# Swapping side chains on a minibinder for the UPF0225 protein BTA51_17910

The target was the UPF0225 protein BTA51_17910 from Hahella sp. CCB-MM4, possibly a single domain of it. The site spanned a face of its strands and the neighbouring helices and loops.

Target sequence: MTQTSNLLCPCGSGKNYQACCEIYHQGQAAPDPESLMRSRYTAFSGSMWQYLLDTWHSSTRPASLGNDDPVEWFKLEVHESSADSDKGKVSFSATFRQAGKWMQLRENSRFLHENGRWYYVDGDAEWVELDPGRNDPCPCGSGKKFKKCCG

Starting binder, 92 residues: DRRRERRLVRLANRLARRMRRAYRRYKRSGGDYDDLDILRDVMNDSSRLARRLDRYFRRNGGRRISREFRRAIRRWRRATRQVRRALRPLML

Backbone model:
């Protein structure tokens, strides 16, 4: 919400935040499951808990968010997305760091379209610990060697 | 075939117990990171079992499975749903 208009959106779309996820954070309905998913990733990275709860389908919405150890989100990679009538799917990988460990969430997410809006329902998730070597590309996606970036 | 079924039954039952134990520890600790890490691990193991079961049923399509196997699958699925609900706030 407080990002400047010239900063790239954290979701990795290649657009500035103001022209990307901020539109949805300001109240406009996301037009498809991928746009909603990207806006939710950006919301997680910015601790926008109410936006996340508001875009969660009521059947699966958690009671609260933000109770676990802090997560630093670094990179989102959307692999596939689709919508068939009122049902949507998005497959993605999201790289983060928590408690000193590099991790990747890999999720096949499910969405429902109701009353003109897409909602996140749930997904099939796996978590993979990353163990970058000093000379490996940094998991953050900078293109630099790990030692010279986040190592 | 019968040996494969018994192996899957044991695997499913052991995993269900591990998942329930991991869940109880996570809840008791109020979400401690070490317990969260274990919870993620058992969820990953559940995903792997689901893929093994898919392969097993594809190879043995149409064959009846024992009541013991059905019960093991039910226990494992129930434990998986419990763990998934606990992990849901950490999913996108």
């Amino acid at each position: 919400m407080t990002q400047t208009s010239n900063l790239l959106c954290p979701c990795g779309s290649g657009k500035n935040y103001q022209a990307c996820c901020e539109i949805y954070h300001q109240g406009q309905a996301a037009p498809d499951p991928e746009s909603l998913m990207r806006s939710r990733y950006t919301a997680f990275s910015g601790s926008m808990w109410q936006y996340l709860l508001d875009t969660w389908h009521s059947s699966t919405r958690p009671a609260s968010l933000g109770n676990d150890d802090p997560v630093e989100w670094f990179k989102l990679e959307v692999h596939e997305s689709s919508a068939d009538s009122d049902k949507g799917k998005v497959s993605f990988s999201a790289t983060f760091r928590q408690a000193g460990k590099w991790m990747q969430l890999r999720e096949n997410s499910r969405f429902l379209h109701e009353n003109g809006r897409w909602y996140y329902v749930d997904g099939d998730a796996e978590w993979v610990e990353l163990d970058p070597g000093r000379n490996d590309p940094c998991p953050c996606g900078s293109g630099k060697k790990f030692k010279k970036c986040c190592g | 075939d019968r040996r494969r079924e018994r192996r899957l039954v044991r695997l499913a039952n052991r995993l269900a117990r591990r998942m329930r134990r991991a869940y109880r520890r996570y809840k008791r600790s109020g979400g401690d990171y070490d317990d969260l890490d274990i919870l993620r691990d058992v969820m990953n193991d559940s995903s792997r079992l689901a893929r093994r079961l898919d392969r097993y049923f594809r190879r043995n399509g149409g064959r009846r499975i024992s009541r013991e196997f059905r019960r093991a699958i039910r226990r494992w699925r129930r434990a998986t749903r419990q763990v998934r609900r606990a992990l849901r706030p950490l999913m996108l």

The binder met the site with its second and third helices and its C-terminal tail. All structures and binding outcomes here were computed, and none came from an assay. A script chose the swaps, always in the binder and always several at once, so explanations are inferences.

## Trial 1

The starting design received D37F, S47T, R84K and L90Y. D37 had formed a salt bridge with target K101, and R84 with target D124. S47 had touched target E126, and L90 target D68.

Our model estimated that these swaps boosted binding, and they were carried forward. F37 lay against target A99, K101 and M103, while Y90 reached target D69 and V71. T47 and K84 hydrogen-bonded to the target backbone at A125 and G123. Added ring packing and backbone bonds probably outweighed the lost salt bridges.

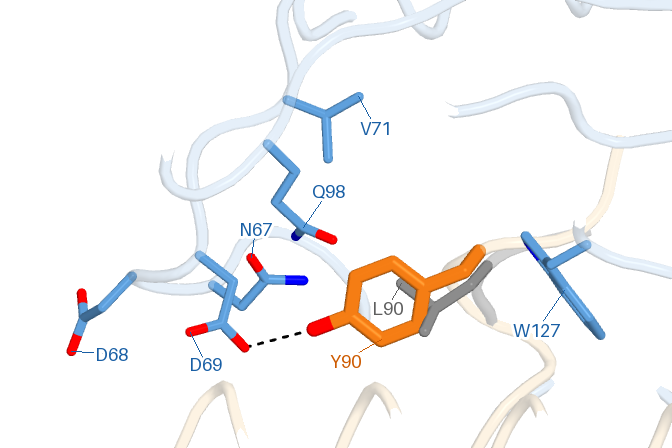
L90Y near target D68, D69 and V71, with the old side chain gray, the new one orange and target residues blue. Each close-up shows one of several predicted models, with close polar atoms joined by dashes; only those that persist from model to model count as bonds in the text.

## Trial 2

The swaps were I38N, R85Q and M91T. Only M91 had made steady contact, against target E107, G123, A125 and W127.

The variant was predicted to grip less firmly than the best design so far and was dropped. T91 kept target W127 and hydrogen-bonded to target Y120, but seemed too short to fill methionine's space. Binder K84 also lost its backbone bond.

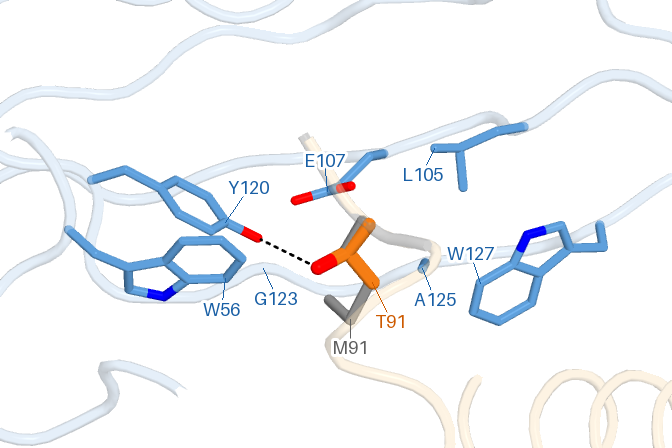
M91T among target E107, Y120, A125 and W127.

## Trial 3

This trial combined R40V, T47R, K84R and L87K. Binder R40 had touched target F96, Q98 and W127, and L87 had shared W127. T47 and K84 had bonded to the target backbone.

Against the best design so far, the variant ranked far lower for predicted binding and was discarded. No reliable complex emerged, leaving the cause open. Shortening one neighbour of target W127 while charging another may have contributed.

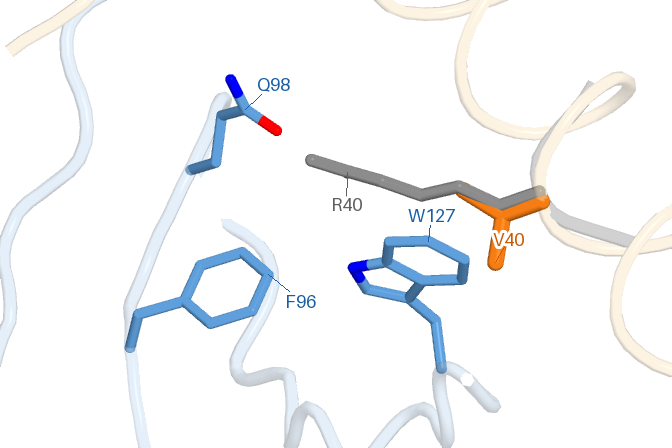
R40V laid onto the earlier design's pose, beside target F96, Q98 and W127.

## Trial 4

Next came L36F, R48K and K84F. L36 had grazed target Q98, R48 had paired with target E126, and K84 had bonded to the backbone of target G123.

Our model estimated that the set greatly diminished binding, and it was not kept. The binder could not be placed with confidence. Phenylalanine cannot donate lysine's hydrogen bond, but no contacts were available to test that explanation.

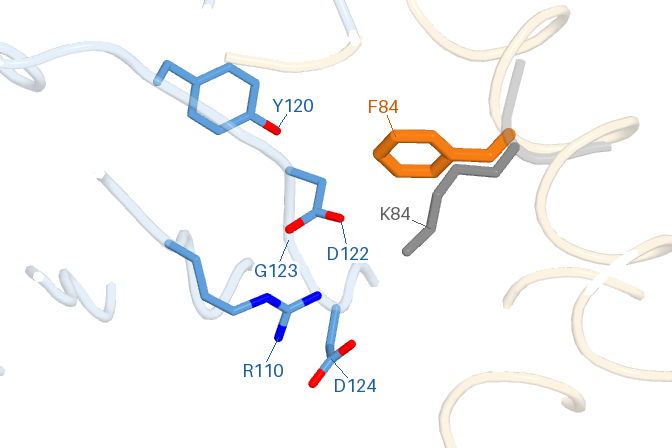
K84F near target R110, D122 and G123.

## Trial 5

R88Q, Y90L and L92K changed the binder's end. R88 had touched target W56 and T60, and Y90 target D69 and V71. L92 had sat in a pocket of target M37, Y41, F44, W73, F92 and L105.

The resulting binder was expected to hold far less firmly and was set aside. K92 left the pocket for a backbone bond to target Q98, while Q88 and L90 made only faint contact. Burying a charge among nonpolar side chains is costly, which plausibly dislodged the tail.

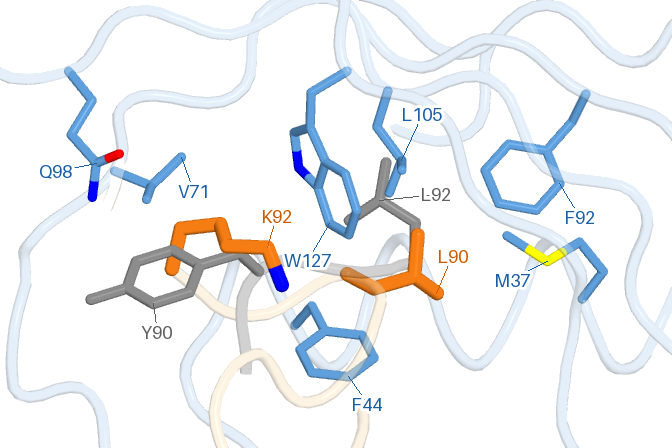
L92K and Y90L, with the old binder laid onto the new pose, near target M37, F44, V71 and F92.

## Trial 6

The swaps were Y33F, R48V, P89L and M91I. Y33 had touched target D69, Q98 and A99, and R48 had paired with target E126. P89 had rested on target L65, and M91 between target E107 and W127.

Benchmarked against the best design so far, the variant ranked far lower in the predictions and was dropped. The binder shifted, bringing F33 against target F96 and M103. V48 lost contact, L89 made little, and I91 kept only target A125. A poorly seated tail and the missing salt bridge may both have mattered.

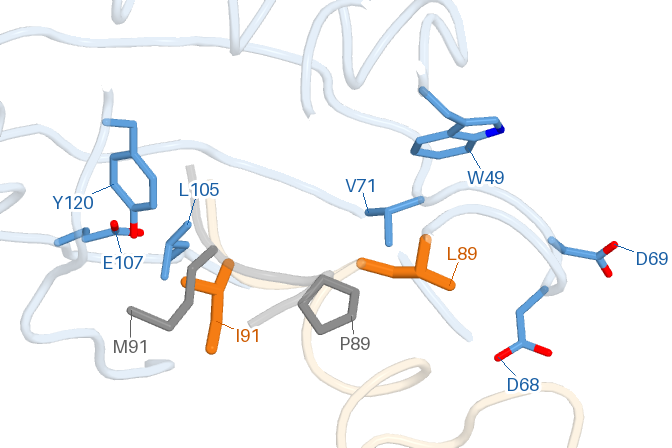
M91I and P89L near target V71, L105 and E107.

## Trial 7

This trial made R40F, R85Q and P89V. Binder R40 had lain on target F96 and W127 and hydrogen-bonded to target Q98. R85 had had no steady partner, and P89 had touched target L65.

Our model estimated that the swaps strengthened binding, and this became the best design so far. F40 nestled among target F96, M103 and W127, V89 met target F44 and V71, and Q85 brushed target P62. Binder Y90 now also reached target F96, Q98 and W127. Fuller coverage of this largely nonpolar surface was the likely benefit.

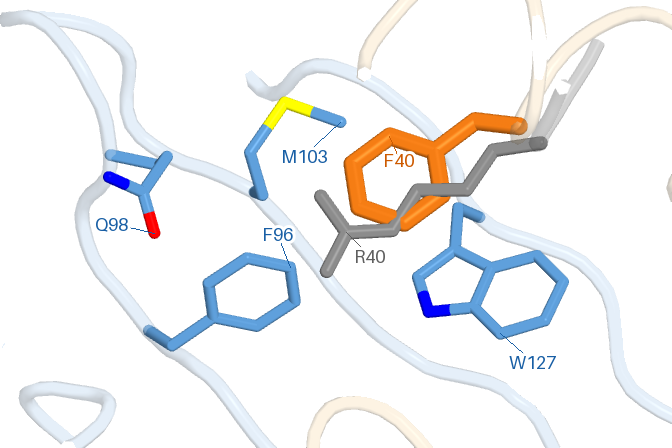
R40F beside target F96, Q98, M103 and W127.

## Trial 8

Y33N, F40E, N44Y and K84M went in together. Y33 had touched target Q98 and A99, and F40 the patch around target F96. N44 had bonded to the backbone of target W127, and K84 had paired with target D122.

Predicted grip was far weaker than for the best design so far, and the swaps were discarded. No trustworthy pose remained. A carboxylate would suit the nonpolar patch poorly, though the lost polar bonds could also have been responsible.

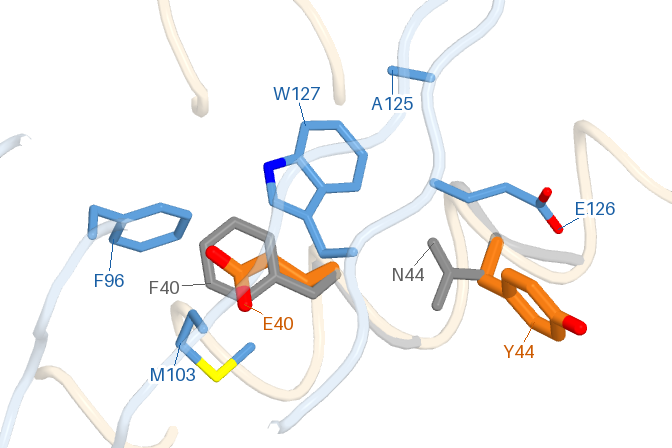
F40E and N44Y laid onto the earlier design's pose, near target F96, M103, E126 and W127.

## Trial 9

The swaps were F37M, Q85H, L87K and Y90G. F37 had covered target Q98, A99, K101 and M103, Q85 had brushed target P62, and L87 had touched target W127. Y90 had spanned target V71, F96, Q98 and W127.

The variant ranked far below the best design so far for computed binding and was not kept. The pose moved. Binder M37 met target M103 and E129, and H85 met target W56 and P62, but K87 lost contact and G90 nearly did. Removing two rings probably cost too much packing.

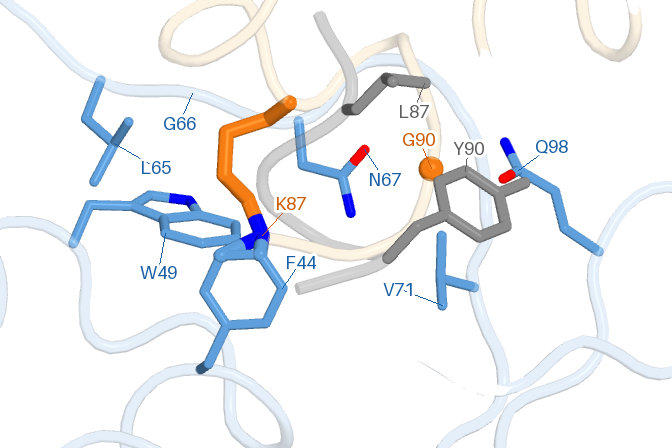
Y90G and L87K, with the old binder laid onto the new pose, near target F44, V71 and Q98.

## Trial 10

Next were F37Q, R51F, L87V and R88W. F37 had covered the area around target M103, R51 had paired with target E126, and L87 had touched target W127. R88 had lain along target P62 and L65, bonding to the backbone of target S64.

Our model estimated that binding diminished, so the set was dropped. V87 kept its partner, and W88 added target W56 but lost the backbone bond. Q37 and F51 scarcely reached the target, suggesting that lost packing and charge pairing outweighed the larger ring.

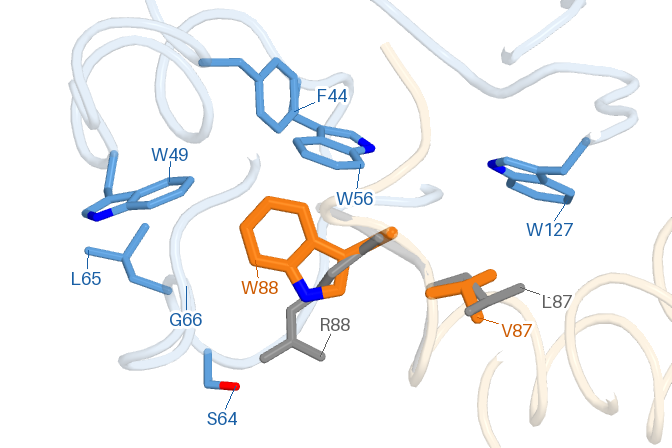
R88W and L87V near target W56, S64, L65 and W127.

## Trial 11

This trial combined Y33W, K84Y, Q85M and R88M. Y33 had touched target Q98 and A99, and Q85 had grazed target P62. K84 had bonded to target D122 and G123, and R88 to target S64.

The variant was modelled as gripping far less firmly and was set aside. W33 added target D69 and V71, and M88 rested on target W56 and P62, but Y84 made little contact and M85 none that lasted. The extra packing apparently could not replace the polar bonds of K84 and R88.

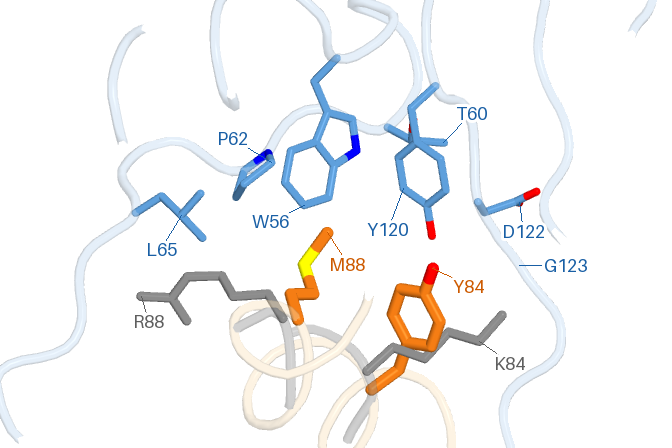
R88M and K84Y near target W56, P62, D122 and G123.

## Trial 12

The swaps were L36F, F37S, R51G and Y90N. L36, F37 and Y90 had surrounded target Q98, with Y90 extending to target W127. R51 had paired with target E126.

Next to the best design so far, the variant ranked far lower for predicted binding and was discarded. F36, S37 and N90 made only glancing contacts, and G51 no steady ones. Small polar residues probably left bare the surface that the rings had covered.

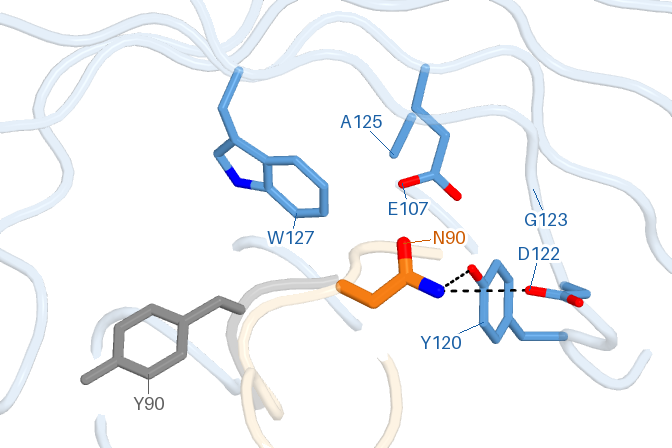
Y90N, with the old binder laid onto the new pose, near target E107, A125 and W127.

## Trial 13

T47H, R48L, L87A and L92M came next. T47 had bonded to the backbone of target A125, and R48 had paired with target E126. L87 had touched target W127, and L92 had filled the pocket.

Our model estimated a large drop in binding, and the swaps were not kept. M92 stayed in the pocket, but H47 only skimmed the target, and L48 and A87 lost contact. Binder R51 also lost its salt bridge, pointing to damage along target A125 to W127.

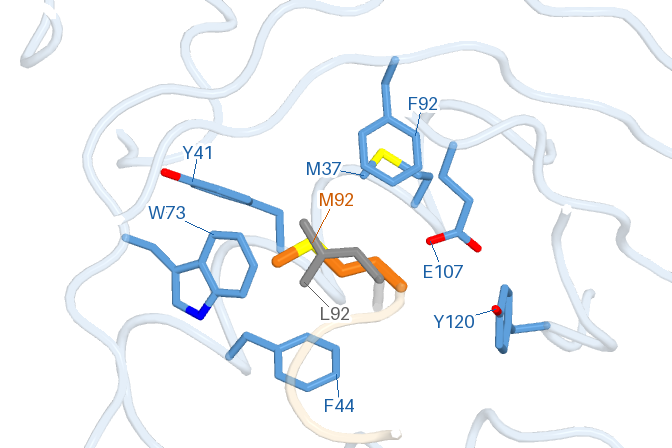
L92M among target M37, Y41, F44, W73 and F92.

## Trial 14

This trial made R51I, R88E, Y90F and L92F. R51 had paired with target E126, while R88 and Y90 had hydrogen-bonded to target S64 and Q98, respectively. L92 had occupied the pocket.

The resulting binder was predicted to hold less firmly and was dropped. F90 preserved tyrosine's packing, and binder F92 fitted the pocket, adding target A94. However, I51, E88 and F90 each gave up a polar bond, and binder K84 lost its salt bridge, which may explain the decline.

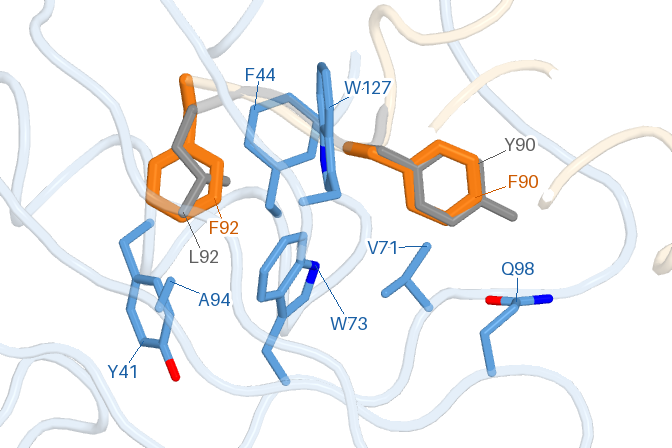
L92F and Y90F among target Y41, F44, W73, Q98 and W127.

## Trial 15

The swaps were L36A, F37M and L92P. L36 and F37 had touched target Q98, with F37 extending to target M103. L92 had filled the pocket and bonded through its backbone to target E107.

The variant ranked below the best design so far in computed binding and was set aside. A36 lost contact, and binder M37 kept only target M103. P92, which has no backbone NH, lost the E107 bond along with target M37 and F92. Thinner packing in both regions was the likely cost.

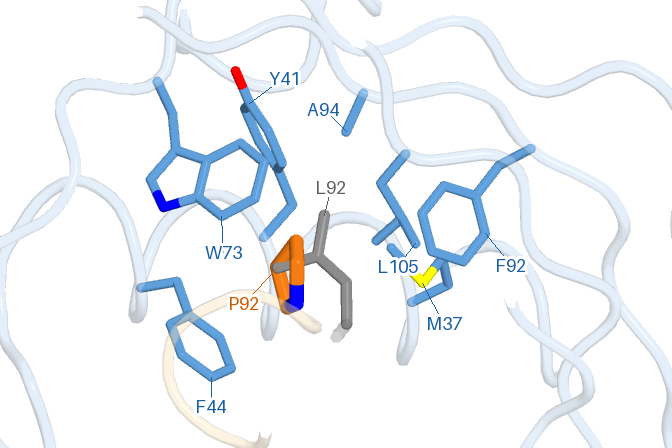
L92P among target M37, Y41, F44, W73 and L105.

## Trial 16

L36E, F40I and M91F were tried together. L36 had touched target Q98, and F40 target F96, M103 and W127. M91 had lain against target E107, G123, A125 and W127.

Our model estimated that these swaps weakened binding, and they were discarded. E36 had no steady partner, I40 reached only target W127, and F91 lost target G123. Isoleucine, though nonpolar, seemed too small to span the patch.

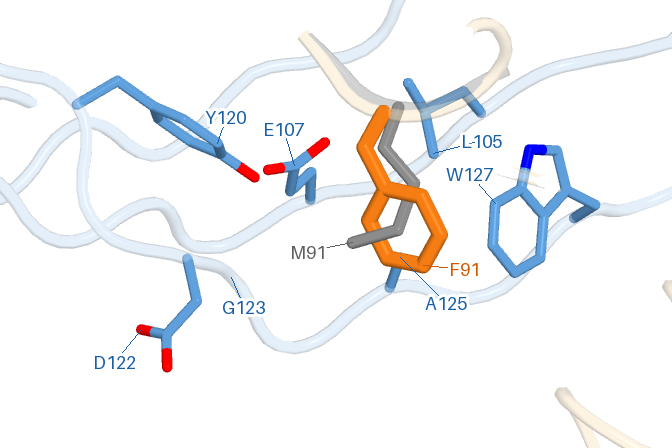
M91F near target E107, G123, A125 and W127.

## Trial 17

The swaps were N44Y, R48P and L87I. N44 and R48 had engaged target E126, with N44 also bonding to the backbone of target W127. L87 had rested against that tryptophan.

Expected grip fell below that of the best design so far, and the set was not kept. I87 held its contact, but Y44 lost the backbone bond and P48 the salt bridge. Proline may also have distorted the helix, since binder F40 slipped off target F96 and M103.

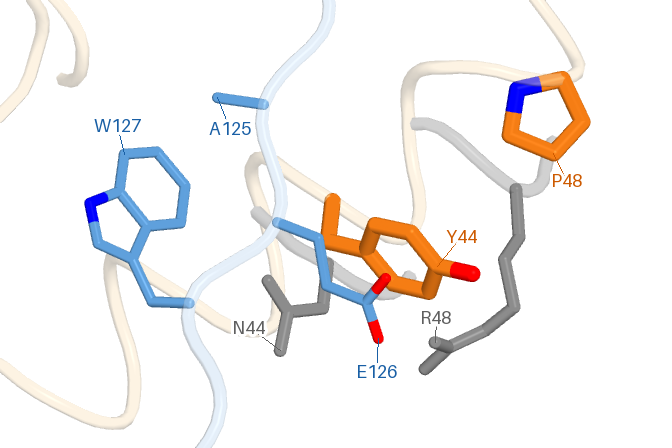
N44Y and R48P beside target A125, E126 and W127.

## Trial 18

This trial combined F40L, N44H and R51F. F40 had covered target F96, M103 and W127, N44 had bonded to the backbone of W127, and R51 had paired with target E126.

Against the best design so far, the variant ranked far lower for predicted binding and was dropped. The model found no dependable placement, so the loss could not be traced to particular contacts.

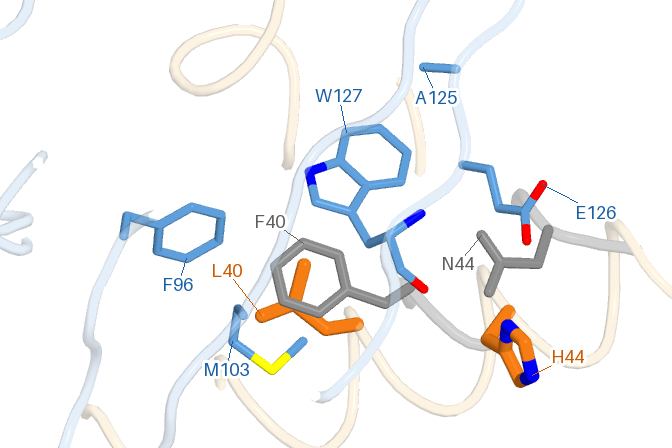
F40L and N44H near target F96, M103, E126 and W127.

## The resulting design

The overall best came from trial 7 and carried D37F, R40F, S47T, R84K, R85Q, P89V and L90Y. Its predicted binding was far better than the starting design's, and its interface was modelled with confidence.

Final sequence: DRRRERRLVRLANRLARRMRRAYRRYKRSGGDYDDLFILFDVMNDSTRLARRLDRYFRRNGGRRISREFRRAIRRWRRATRQVKQALRVYML

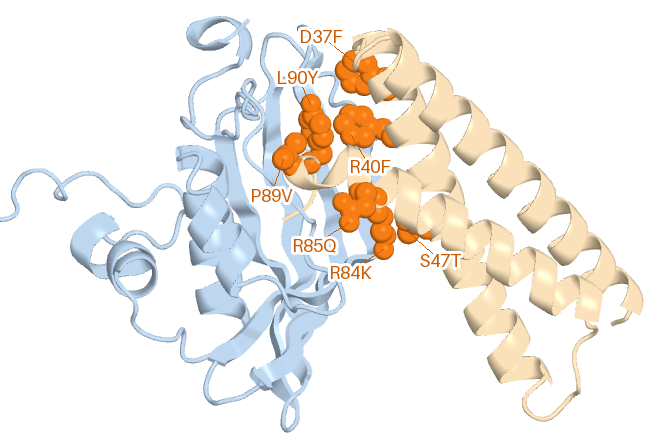
The whole final complex, with the target pale blue, the binder pale orange and side chains that differ from the start as orange spheres.

## What this target wants

No swap was tested alone, so these preferences rest on combinations. The predictions favored aromatic rings at binder positions 37, 40 and 90, covering target F96, Q98, M103 and W127, with binder L87 also against W127. They favored a nonpolar tail, with V89 against target F44 and V71, M91 beside target A125, and L92 in the aromatic pocket. Methionine and phenylalanine also fitted that pocket, though only in variants that ranked lower.

Around this core, the predictions favored polar partners: binder N44, T47, K84 and R88 bonding to the target backbone, R48 and R51 pairing with target E126, and K84 pairing with target D122. They disfavored charges at binder positions 40, 87 and 92 where these removed nonpolar packing, small residues in place of the rings, proline within the second helix, and trading polar bonds for bulk.